# Designing a minibinder against an SRPBCC family protein

How does a small helical protein grip a surface that is mostly greasy but carries a few charges? That is the problem posed by this SRPBCC family protein from Intrasporangiaceae. The site mixes leucines, prolines and a phenylalanine with arginines and a glutamate, spread over helices, strands and loops.

Target sequence: MSAVTERRRVAADVQEVWDRVTDMAAHGRHVPLTRITRQEELALGGTFVMRTSLGPLGFDDPMTVTGFDPPPAQPARLRLVKSGRLLSGWAEIVVRPVDGGSEVSWTEEAVPTSALLRALSRPADRLSRRATSELLTRILDGTLAGLPALPPVPPHGRG

Starting binder: SLMSFLYLLFLAKAENVIEESERKLAAGEVGDEERARLRRRKQEAKEMIPRFPRLFEEAERAQ

The binder has two helices and 63 residues. Each trial makes one or two replacements in the incumbent, the best design so far. All complexes here are models, and all binding outcomes are predictions drawn from them.

## Trial 1

Following S4W in the first helix, how does predicted binding compare with the incumbent's?

Result: It is comparable. Ser4 only grazes target Leu127, whereas Trp4 rests against it. The added nonpolar contact brings no clear benefit, so the starting design stays.

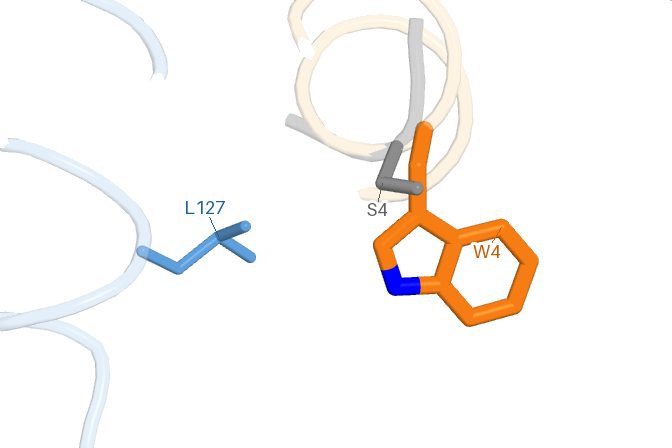
S4W beside target Leu127, with the old side chain gray, the new one orange and target residues blue. Only one of the repeated predictions is pictured each time, with dashes for its possible hydrogen bonds; the text follows the consensus of the predictions, so the two can differ.

## Trial 2

Does the variant with K13Y and V17W, both in the first helix, retain less predicted affinity?

Result: Yes, it retains less. Lys13 lies against target Leu57, Gly58 and Phe59 and hydrogen-bonds to the Gly58 backbone, while Val17 brushes Leu57. The variant cannot be placed reliably. Two bulky rings may crowd this strand, but neither can be blamed alone.

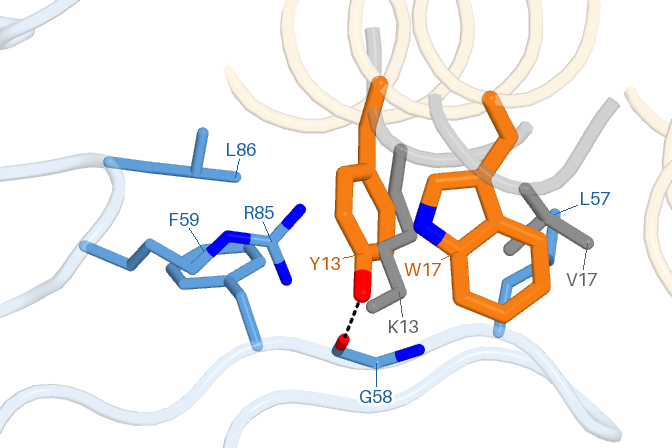
K13Y and V17W near target Leu57, Gly58 and Phe59.

## Trial 3

Is S1Y at the binder's tip, together with K13E, a predicted gain, a loss or neutral?

Result: Neutral. Tyr1 turns a glancing contact into packing on target Leu127 and Arg130, with a backbone hydrogen bond to Glu134. Glu13 gives up the lysine's packing and hydrogen bond. The effects may cancel, and neither replacement is kept.

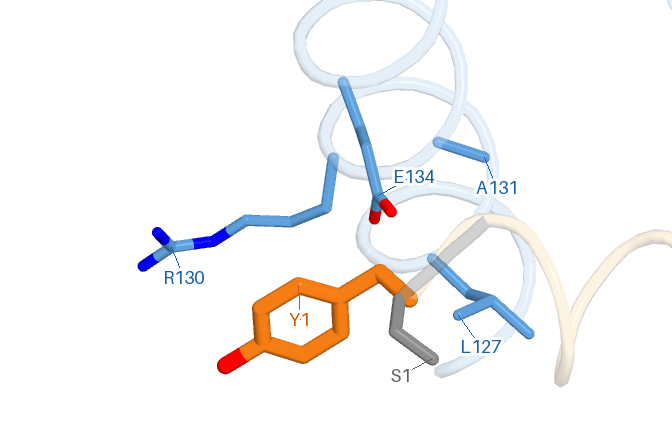
S1Y with target Leu127, Arg130, Ala131 and Glu134.

## Trial 4

Is predicted binding better after F10H in the first helix, or not?

Result: It is worse. Phe10 nestles among target Thr52, Ser53, Leu54, Leu57 and Phe59, and with histidine no dependable binding position emerges. A smaller, more polar ring probably suits this largely greasy patch poorly.

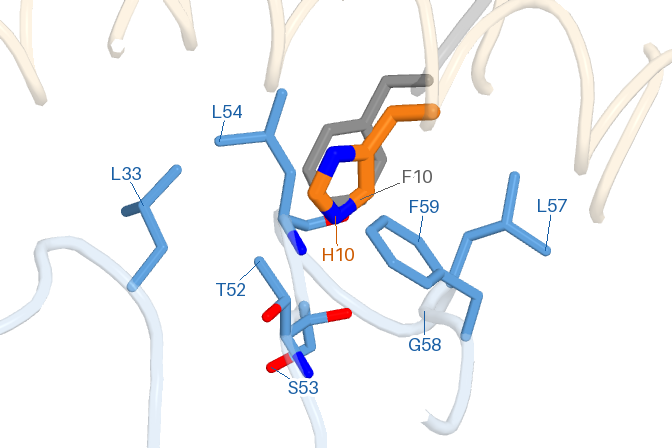
F10H among target Thr52, Leu54, Leu57 and Phe59.

## Trial 5

Following N16D in the first helix, how does the binder compare with the incumbent?

Result: It is predicted to bind better. Like the asparagine, Asp16 only skims target Arg85, though it now brushes Leu86 too. Attraction between the new negative charge and the arginine is a plausible cause. This design becomes the incumbent.

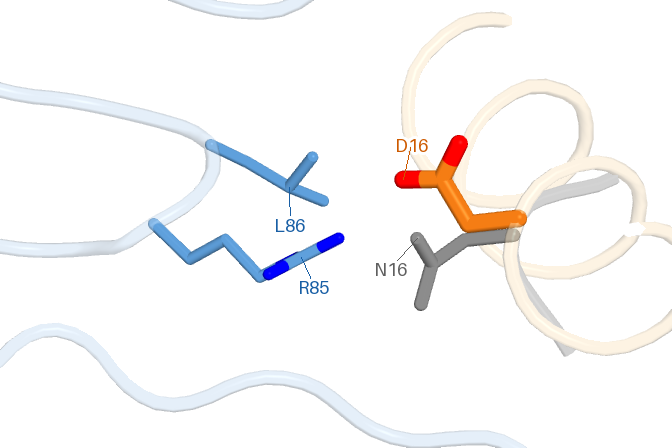
N16D beside target Arg85 and Leu86.

## Trial 6

Does K13E, now made alone, leave less predicted affinity than the incumbent has?

Result: Yes, less. Glu13 keeps the lysine's contact with target Gly58 and adds a salt bridge to Arg85, so the contacts do not explain the loss. Two acids a helical turn apart, Glu13 and Asp16, may repel each other.

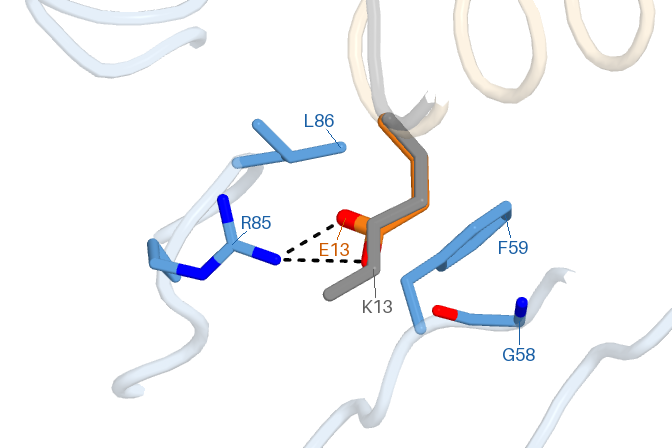
K13E near target Gly58 and Arg85.

## Trial 7

How should we label K13E combined with its first-helix neighbor E15Y: gain, loss or neutral?

Result: A predicted gain. Glu13 again bridges to target Arg85, and Tyr15, like the glutamate before it, hardly reaches Leu116. Since K13E alone loses ground, E15Y makes the difference here, perhaps by easing the crowding of acids and offering the leucine a less polar neighbor. Both replacements carry forward.

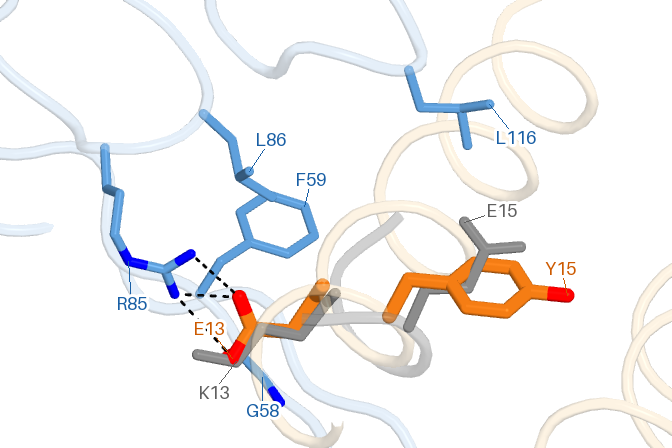
K13E and E15Y with target Gly58, Arg85 and Leu116.

## Trial 8

Is predicted binding better after L2D and D16T in the first helix, or not?

Result: It is far worse, with no trustworthy placement on the target. In the incumbent, Leu2 packs against target Pro32, Glu134 and Arg138, and Asp16 forms a salt bridge with Arg85. Aspartate is a poor substitute for a greasy side chain, and threonine lacks the bridging charge. Either could be responsible.

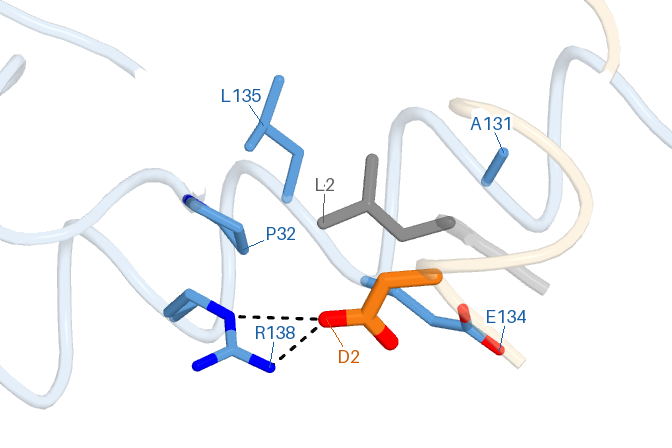
L2D near target Pro32, Glu134, Leu135 and Arg138.

## Trial 9

Following R41Y and E44I in the second helix, how does predicted binding compare?

Result: It is far worse. Tyr41 keeps the arginine's hydrogen bond to the backbone of target Pro56, and both new residues pack on that proline. Binder Ser4 loses its contact with target Leu127, but this hardly explains so large a drop. The original charged pair may help steady the helix.

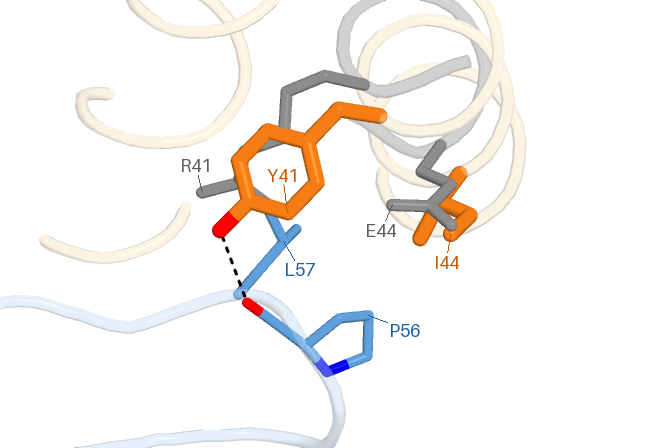
R41Y and E44I beside target Pro56 and Leu57.

## Trial 10

Does P53A, in the second helix, leave the binder with less predicted affinity?

Result: No, it holds far more. Neither residue makes lasting contact with the target, yet the interface shifts. Binder Leu2 gains target Ala131 and Leu135, and binder Leu6 gains Thr52, while some packing on target Leu54 and Leu57 disappears. Proline lacks the backbone NH that helices use for hydrogen bonding, so alanine may let the binder settle differently. This is the new incumbent.

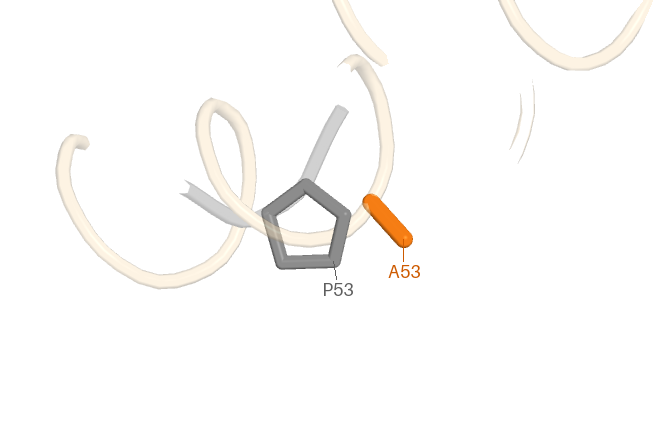
P53A with the old binder laid onto the new pose and no target residue close enough to draw.

## Trial 11

Are S4Y and E13R together a gain, a loss or neutral?

Result: A large predicted loss. Tyr4 packs on target Leu127, as Ser4 now does. Arg13 replaces a marginal contact with packing and a backbone hydrogen bond at target Gly58, but brings positive charge near Arg85. Binder Leu6 also loses target Thr52. Repulsion may contribute, yet lysine outperforms glutamate in trial 6, and the tyrosine's share is unknown.

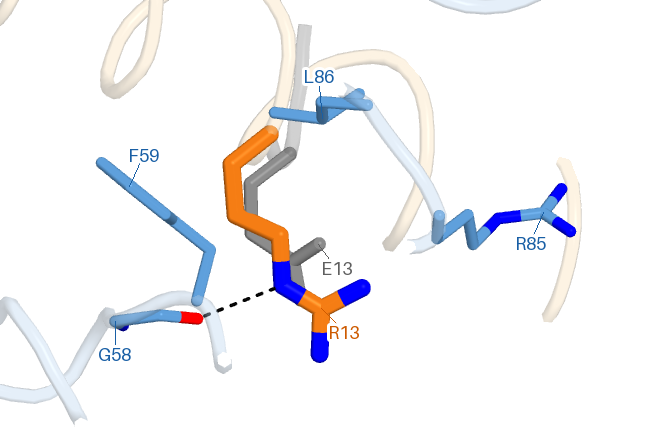
E13R near target Gly58, Phe59 and Arg85.

## Trial 12

Is predicted binding better after Q63S at the binder's far end, or not?

Result: Not better, but about the same. Gln63 reaches target Pro32 and Arg138 in the starting design, but here neither it nor serine holds a contact. The incumbent stays.

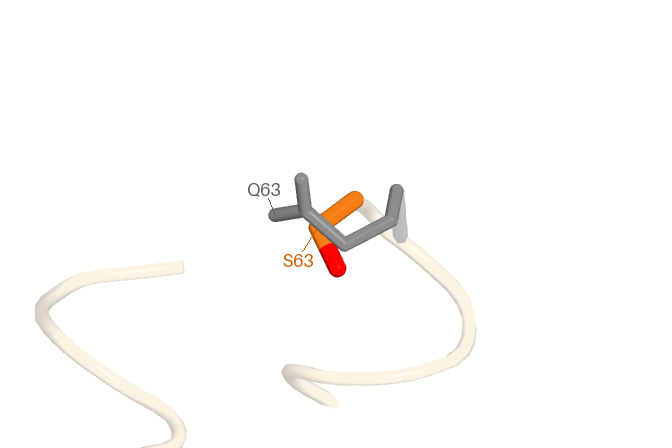
Q63S, with no target residue close enough to draw.

## Trial 13

Following F56I in the second helix, how does the binder compare with the incumbent?

Result: It is predicted to bind far worse. Phe56 merely grazes target Leu127, and Ile56 makes no lasting contact, too small a change to explain the drop. The ring may support the binder's own fold in a way that branched isoleucine cannot.

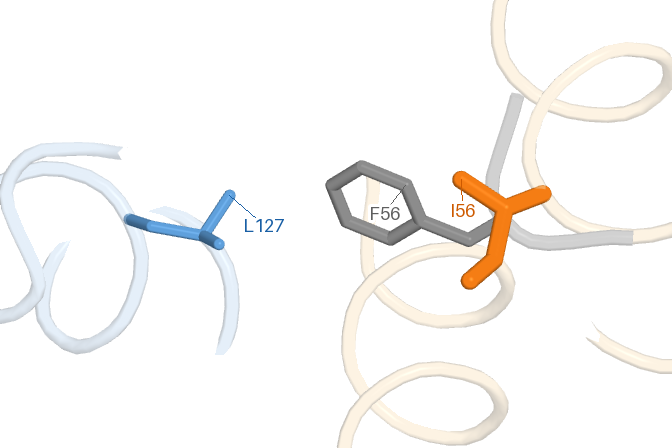
F56I near target Leu127.

## Trial 14

Does the V30N variant, altered in the loop between the helices, retain less predicted affinity?

Result: No, it retains about the same. Neither side chain engages the target, and the loop appears to tolerate a polar residue. The replacement is not kept.

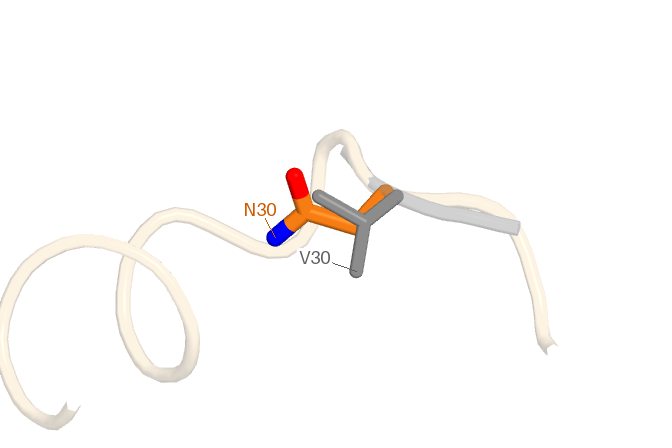
V30N, with no target residue near enough to show.

## Trial 15

Which label fits F52W in the second helix: gain, loss or neutral?

Result: A predicted loss. Trp52 covers target Leu54 and Leu57 as phenylalanine does, but binder Met48 loses its contact with Leu57. The larger ring may displace its neighbor.

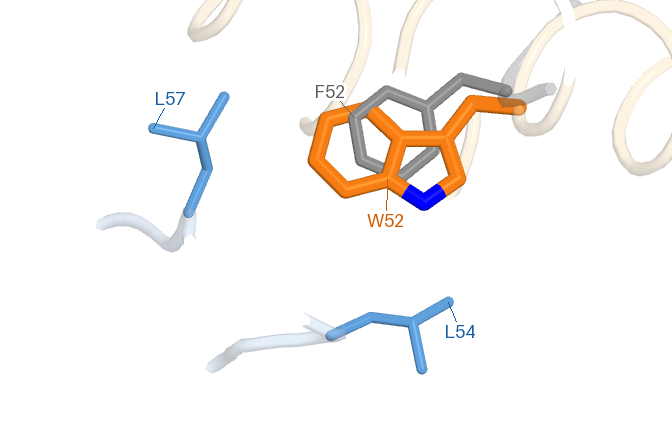
F52W against target Leu54 and Leu57.

## Trial 16

Is predicted binding better after E44G in the second helix, or not?

Result: It is worse. Glycine gives up the glutamate's packing on target Pro56, and binder Arg41 loses its hydrogen bond to that proline's backbone. Glu44 may position the arginine, and glycine also tends to loosen helices.

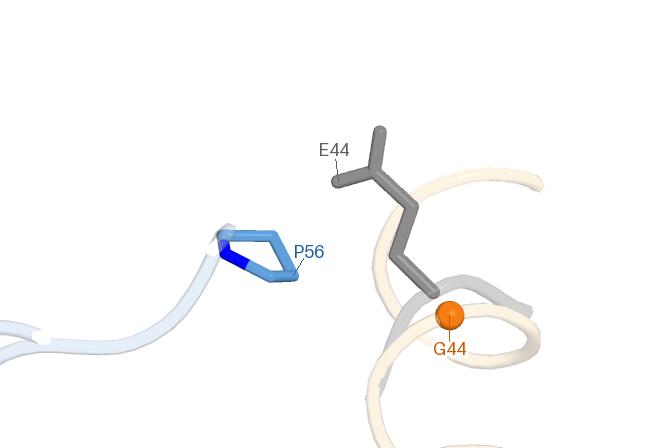
E44G beside target Pro56.

## Trial 17

Following A14S in the first helix, how does predicted binding compare?

Result: It is comparable. Both small side chains just brush target Leu57. A new hydrogen bond from binder Gln63 to target Arg130 brings no clear advantage, and the incumbent stays.

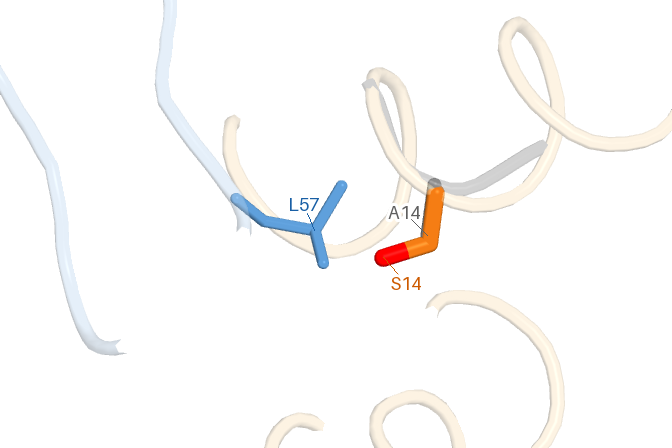
A14S near target Leu57.

## What does this target want?

The best design is that of trial 10, carrying K13E, E15Y, N16D and P53A. It is predicted to bind far better than the starting binder, with a confidently modeled interface.

Final binder: SLMSFLYLLFLAEAYDVIEESERKLAAGEVGDEERARLRRRKQEAKEMIPRFARLFEEAERAQ

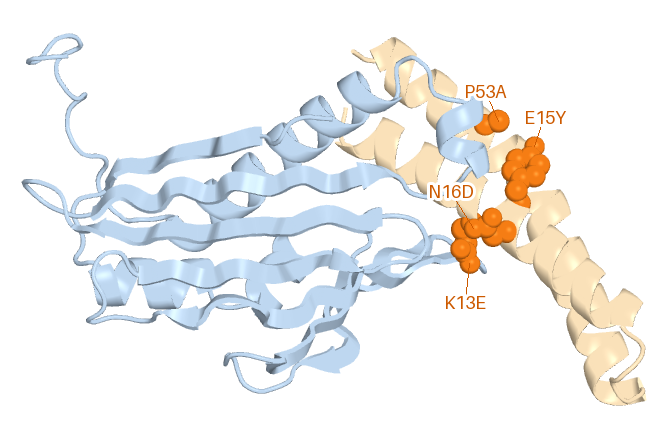
The final complex, with the target pale blue, the binder pale orange and the side chains that differ from the start as orange spheres.

The predictions favor a nonpolar face on the binder's first helix. Leu2 meets target Pro32, Ala131 and Leu135, Phe5 meets target Leu87, Pro112 and Leu127, and Leu9 meets target Phe59, Leu86 and Leu87. Binder Phe10 covers target Leu33, Leu54 and Phe59. An acid at binder position 16 pairs with target Arg85, while Glu13 earns its place only alongside Tyr15, which rests on target Leu116.

On the second helix, the models favor Arg41 and Glu44 at target Pro56, with Met48 and Phe52 over target Leu57. They also prefer alanine to proline at binder position 53, and phenylalanine to isoleucine at 56, although both positions lie largely outside the final interface.

The predictions argue against histidine at binder position 10, glycine at 44 and tryptophan at 52. Paired trials cast less certain doubt on a charge at 2 and on bulky rings at 13 and 17. An added contact does not by itself improve predicted binding here, so each replacement must also suit its neighbors within the binder.